Interviewer: Which surface of the target, a bacterial guanylate cyclase domain-containing protein, does this nanobody cover?

The target: MTSMNEDIAKNIVFDKLLGENSIPVRLRTKSSFSMGEIKILYHALDFLIDFYQEKTEIPKKLALVFVDVYGAFSFREGMYDKKMLNELEDIGIELQDKATQLLS

The starting nanobody: EVQLVESGGGLVQPGRSLTLSCAASGFTSDIAMAGWYRQAPGKQRELVAAIVEKYTNYADSVKGRFTISRDNAKNSIYLQMNSLRPEDTALYYCAAIDEDDFDPDYWGQGTQVTVSS

Folding the sequences together gives this model.
């Protein structure tokens, strides 16, 4: 048994991607986030992918998180420097790939 | 170099309490994920308690009796063990994951807890 379980993993995903202190909100208000938070989010998503691997249903709230996840990390040119825009886009792509794995 | 050192184990009577401590060093950032595991003779190592950011997880056998906590200022992880039972007898290990590196868990060498009359 790992330190992660379904409840913790879901709460991390909700905290990081859905709600007033989520990373998408912080990006729109120019507040900080860390790559450590992104790595924890990836770990939580990887756990959920494995947990739901043989299941045909997932919670609606979890599915809701992914409705616009790619767009949440996409910004107009000039809102961040070029390097940051590329890094944010890479995060959005990775999150969308994990969402596809989770919902497949 | 990342290092975890457990302390606080010992021989105690059933119904008594112990606090285990895990001192972490060599970490590059705050410890986001940590846990206490235990291994009784002849058994597999099992999770006892985990802390992931603000969330905690406990094995069913210890819920309500054990509490995991973290003090980031001291880079330390604690396990408060109350109402100890003979079946809690085991070697207790601290494990942690560096926030900047999610590779394999770091493990201490363990501290022995023996609960016996």
């Amino acid at each position: 048994m790992t330190s992660m379980n379904e409840d913790i993993a879901k709460n991390i995903v909700f905290d990081k991607l859905l709600g007033e202190n989520s990373i998408p909100v912080r990006l729109r208000t120019k507040s900080s986030f860390s790559m450590g938070e992104i790595k924890i989010l990836y770990h939580a998503l990887d756990f959920l992918i494995d947990f739901y691997q043989e299941k045909t249903e997932i919670p609606k709230k979890l599915a809701l998180v992914f409705v616009d996840v790619y767009g949440a990390f996409s910004f107009r040119e000039g809102m961040y420097d070029k390097k940051m825009l590329n890094e944010l886009e890479d995060i959005g792509i990775e999150l969308q790939d994990k969402a596809t794995q989770l919902l497949s | 170099e990342v290092q975890l050192v457990e302390s606080g184990g010992g021989l105690v009577q059933p119904g008594r309490s112990l606090t285990l401590s895990c001192a972490a060093s060599g970490f590059t950032s705050d410890i986001a994920m940590a846990g206490w595991y235990r291994q009784a003779p002849g058994k597999q190592r099992e999770l006892v308690a985990a802390i992931v950011e603000k969330y905690t997880n406990y094995a069913d056998s210890v819920k309500g009796r054990f509490t995991i906590s973290r003090d980031n200022a001291k880079n330390s992880i604690y396990l408060q063990m109350n109402s100890l039972r003979p079946e809690d007898t085991a070697l207790y290990y601290c494990a942690a994951i560096d926030e900047d590196d999610f590779d394999p868990d770091y493990w201490g060498q363990g501290t022995q807890v023996t609960v016996s009359s």

Designer: It covers the target's N-terminal loop, M1 to N5, and two helical stretches, D7 to K16 and G36 to H43. Numbering is sequential along each chain, without an antibody scheme. All structures and outcomes here are computed, not measured.

Interviewer: Take A to W at position 32 and N to V at position 57. Is the variant's affinity enhanced?

Designer: Binder A32, in CDR1, grazes target I40, and N57, in CDR2, hydrogen-bonds to target N5. Predicted affinity is greatly diminished. No reliable pose emerges, so contacts can't explain why.

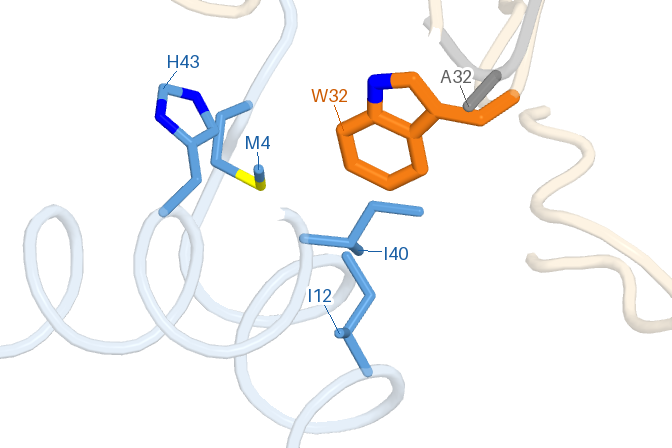
A to W at position 32 near target I40 and H43, with old side chain gray, new orange and target residues blue. Only one of the repeated predictions is pictured each time, with dashes for its possible hydrogen bonds; a bond that most other predictions lack is treated as absent in the text.

Interviewer: Keep or drop V to A at position 52, Y to W at 55 and E to T at 99?

Designer: In CDR2, V52 rests against target I8 and I12, while Y55 covers target I8, N11 and I12 and hydrogen-bonds to D15. CDR3's E99 skims target G36 and K39. Drop it; predicted binding suffers badly, with no dependable pose to interpret.

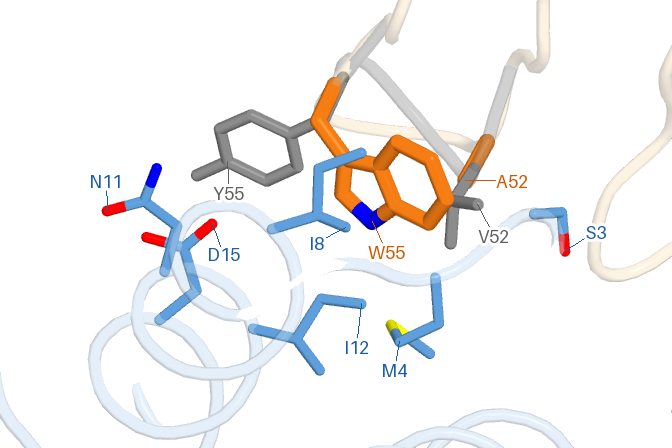
Y to W at position 55 and V to A at 52, overlaid on the earlier pose near target I8, I12 and D15.

Interviewer: Would Y to F at position 55, N to D at 57 and D to E at 105 disrupt binding?

Designer: Y55 and N57 hydrogen-bond to target D15 and N5 respectively; CDR3's D105 has no steady partner. No, modelled binding improves, making this the current lead. F55 lies against target N11, I12 and D15. D57 keeps its bond and meets target I8, though near like-charged D7. E105 hydrogen-bonds to target T2 and S3. Its longer reach may help, but no change is isolated.

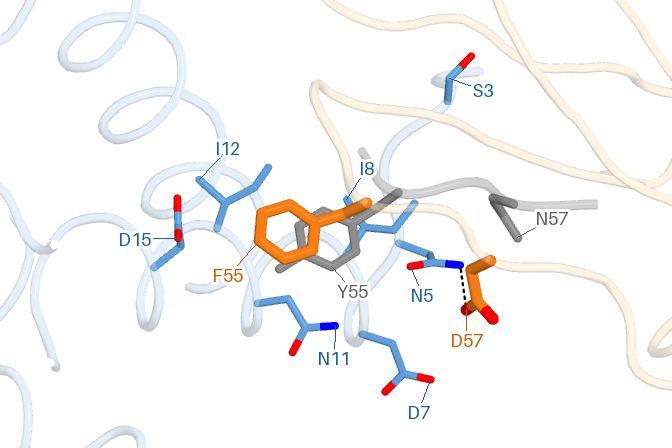
Y to F at position 55 and N to D at 57, near target N5, I12 and D15.

Interviewer: M to Y at position 33, V to L at 52, F to N at 55: gain, loss or wash?

Designer: CDR1's M33 touches target S3, M4 and H43; V52 and F55 share target I12. A large predicted loss. The pose is uncertain, though crowding or lost hydrophobic contact is plausible.

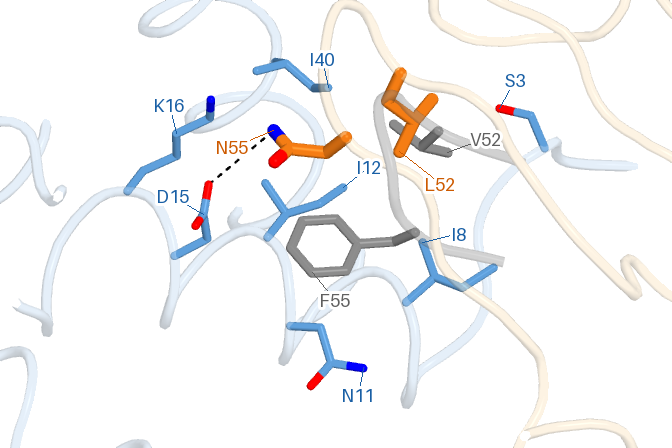
V to L at position 52 and F to N at 55, near target I8, I12 and D15.

Interviewer: With V to Y at position 52 and E to Y at 105, would binding get stronger?

Designer: V52 sits on target I8 and I12, and E105 bonds to target T2 and S3. No, it is expected to weaken sharply. Without a trustworthy pose, excess bulk is only a guess.

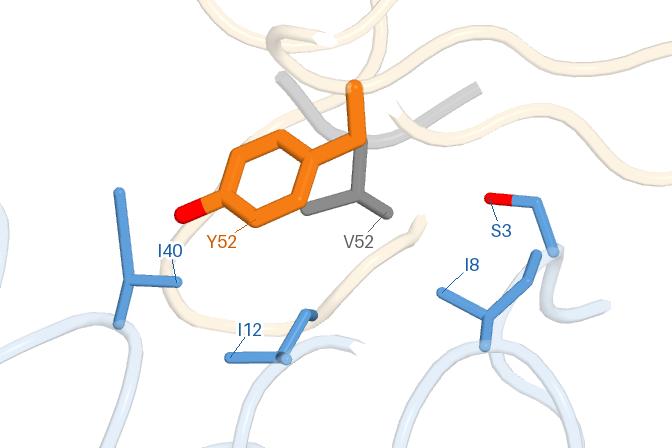
V to Y at position 52, near target I8 and I12.

Interviewer: Do M to N at position 33, V to M at 52 and T to F at 56 enhance affinity?

Designer: M33 meets the target's loop and H43, V52 its I8 and I12, and CDR2's T56 brushes its I8. No, computed affinity falls steeply. No clear pose shows which change is responsible.

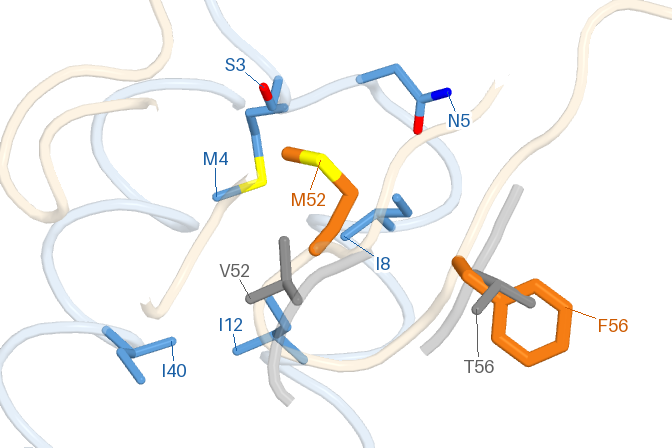
V to M at position 52 and T to F at 56, overlaid on the earlier pose near target I8 and I12.

Interviewer: Would you keep D to V at position 57 with A to L at 95?

Designer: D57 bonds to target N5, and CDR3's A95 grazes target S3. Drop it; predicted binding suffers. The pose is unresolved, but valine's side chain cannot hydrogen-bond, which may matter.

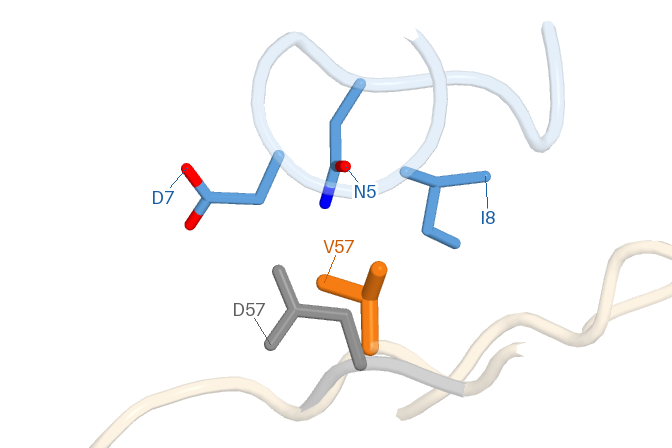
D to V at position 57, overlaid on the earlier pose near target N5, D7 and I8.

Interviewer: Would G to A at position 35, D to G at 100 and F to I at 102 disrupt binding?

Designer: CDR1's G35 makes a backbone hydrogen bond to target S3. In CDR3, D100 salt-bridges target K39, and F102 covers target K39, I40 and H43. Yes, modelled binding weakens. A35 touches target S3, G100 hardly reaches target K39, and I102 holds only target H43. Losing the salt bridge and packing probably contributes.

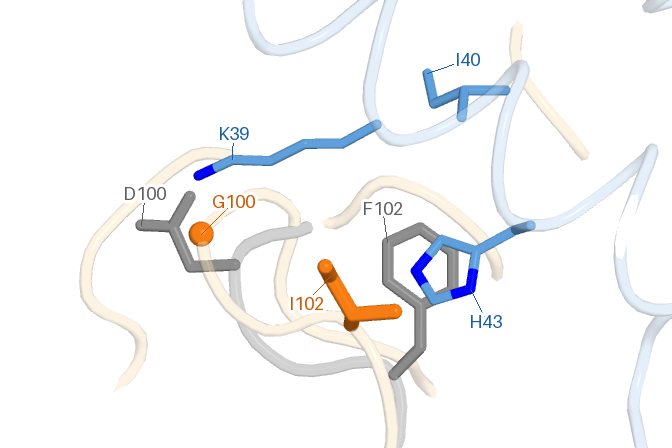
F to I at position 102 and D to G at 100, near target K39, I40 and H43.

Interviewer: A to G at position 32, E to V at 99, P to E at 104: gain, loss or wash?

Designer: In the current lead, A32 and CDR3's P104 lack steady contacts, and E99 skims target G36 and K39. A predicted gain, and all three carry forward. V99 settles against target G36 and I40, G32 brushes target I40, and E104 finds no steady partner. Valine plausibly suits that nonpolar patch, though the credit can't be divided.

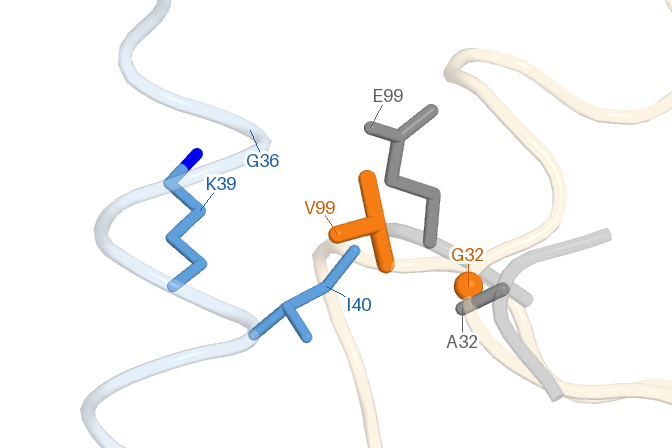
E to V at position 99 and A to G at 32, near target G36, K39 and I40.

Interviewer: Would G to N at position 32, M to G at 33 and A to G at 50 strengthen binding?

Designer: G32 brushes target I40, M33 contacts target S3 and M4, and CDR2's A50 contacts target S3. No, it is predicted to weaken greatly. N32 gains packing against target I40, but both new glycines scarcely reach the target, probably leaving its loop unsupported.

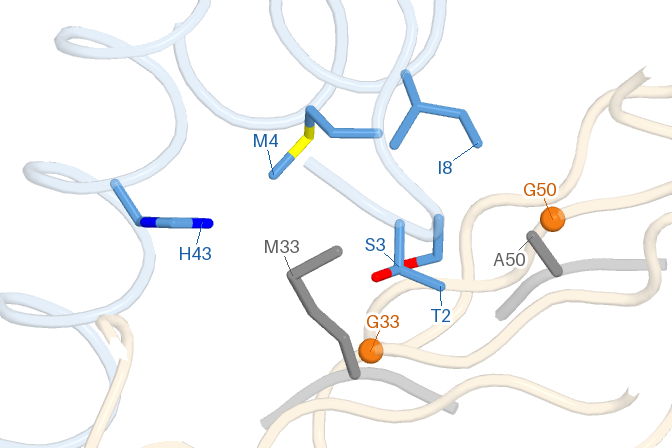
M to G at position 33 and A to G at 50, near target S3 and M4.

Interviewer: Do I to T at position 97 and F to L at 102 enhance affinity?

Designer: CDR3's I97 has no steady contact; F102 covers target K39, I40 and H43. Yes, predicted affinity is enhanced, and this becomes the current lead. L102 keeps those partners, while T97 has none. Binder M33 regains target H43, and G35 and framework Y37 regain hydrogen bonds to the target's loop, suggesting better seating overall.

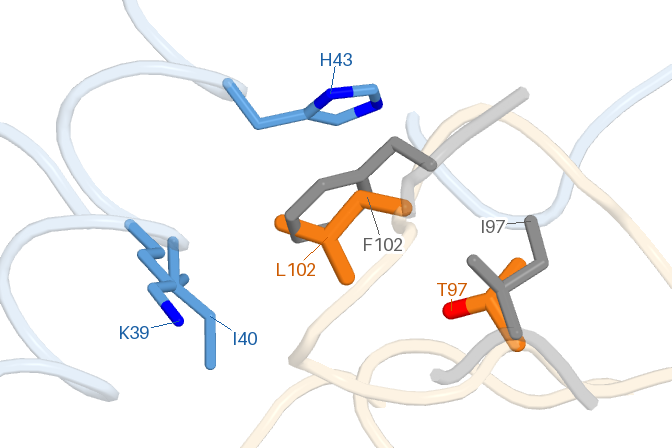
F to L at position 102 and I to T at 97, near target K39, I40 and H43.

Interviewer: Keep or drop A to K at position 34, A to F at 50 and V to R at 99?

Designer: CDR1's A34 makes a backbone bond to target S3, which A50 also touches; V99 covers target G36 and I40. Drop it; computed binding suffers heavily. F50 reaches target S3 and I8, but K34 loses contact, R99 loses target I40, and V52 loses target I8. The larger side chains may spoil a close fit.

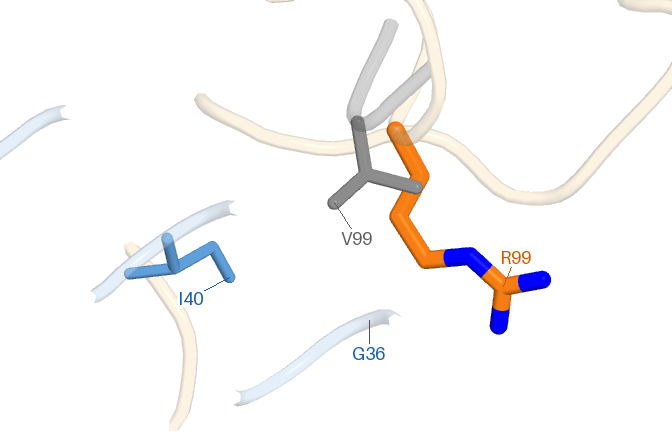
V to R at position 99, near target G36 and I40.

Interviewer: Would M to H at position 33, F to T at 55 and D to S at 103 disrupt binding?

Designer: M33 contacts target M4 and H43, F55 covers target N11, I12 and D15, and CDR3's D103 grazes target H43. Yes, severely, in the prediction. H33 hydrogen-bonds to target S3 and H43, and S103 stays peripheral. T55 shifts to target I8 and N11, and K54 loses its salt bridge to target D15. Those losses may outweigh the new bonds.

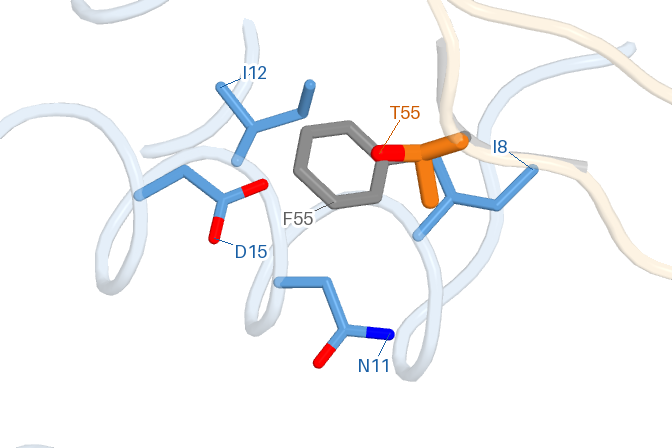
F to T at position 55, near target I8, N11, I12 and D15.

Interviewer: D to H at position 103 and E to T at 105: gain, loss or wash?

Designer: D103 grazes target H43, and E105 now only skims target M1 to S3. A predicted wash, so the current lead stays. H103 remains marginal, and T105 bonds to the backbone of target M1, apparently without net benefit.

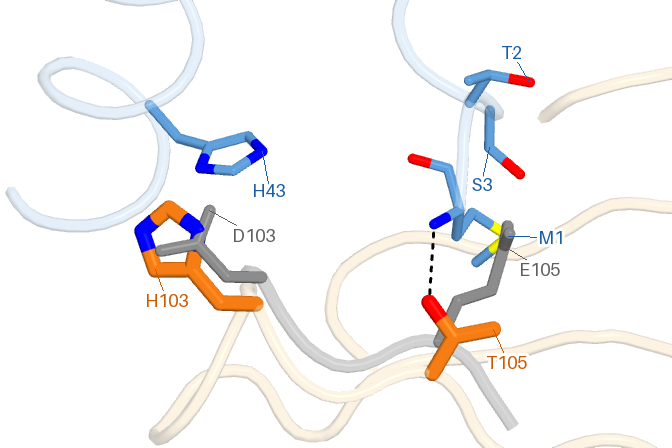
E to T at position 105 and D to H at 103, near target M1 and H43.

Interviewer: With A to S at position 34 and F to L at 55, would binding get stronger?

Designer: A34 bonds to target S3, and F55 spans target N11, I12 and D15. No, it is expected to weaken. L55 misses target D15, and binder positions 34 and 35 lose their backbone bonds to target S3. Either loss could matter.

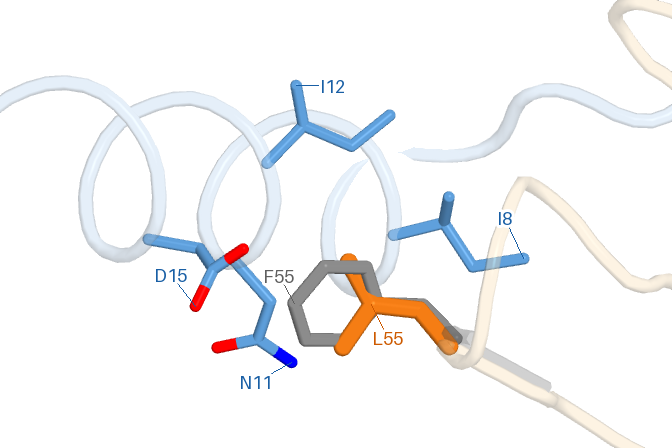
F to L at position 55, near target N11, I12 and D15.

Interviewer: Do L to W at position 102 and E to D at 105 enhance affinity?

Designer: L102 covers target K39, I40 and H43; E105 skims the target's N-terminus. No, predicted affinity is diminished. D105 bonds to target M1's backbone, but W102 loses target K39, and the backbone bonds to target S3 disappear. Tryptophan's bulk may shift the binder.

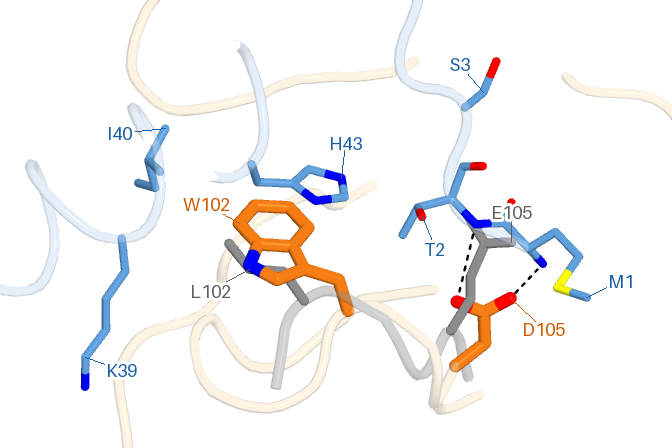
L to W at position 102 and E to D at 105, near target M1, K39, I40 and H43.

Interviewer: Which design is best overall?

Designer: The one carrying G32, F55, D57, T97, V99, L102, E104 and E105. It is predicted to bind far better than the start, with a confidently modelled interface.

Its sequence: EVQLVESGGGLVQPGRSLTLSCAASGFTSDIGMAGWYRQAPGKQRELVAAIVEKFTDYADSVKGRFTISRDNAKNSIYLQMNSLRPEDTALYYCAATDVDDLDEEYWGQGTQVTVSS

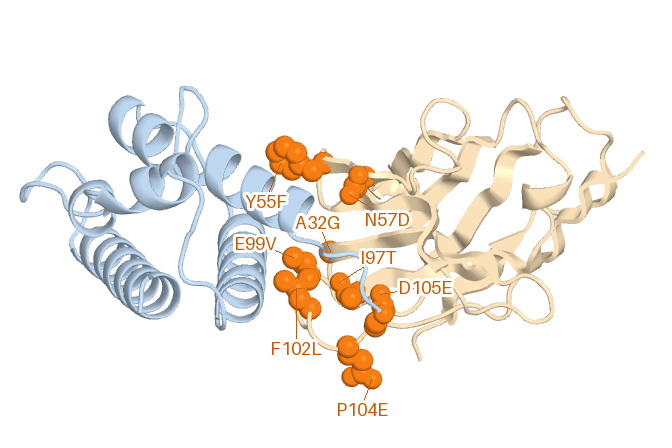
The final complex, target pale blue and binder pale orange, with side chains that differ from the start as orange spheres.

Interviewer: What does this target want from a binder?

Designer: The predictions favor closely fitted hydrophobic side chains: V52 and aromatic F55 over target I12, V99 and L102 around target I40, and M33 against target M4 and H43. Binder E53, K54 and D100 pair with target K16, D15 and K39 respectively. The target's loop takes hydrogen bonds from binder A34, G35, Y37 and D57, with small A50 alongside.

They disfavor variants that replace M33 or V52, remove the ring at 55, or put valine at 57 or tryptophan at 102. Those changes always come with others, so each is a caution rather than an isolated effect.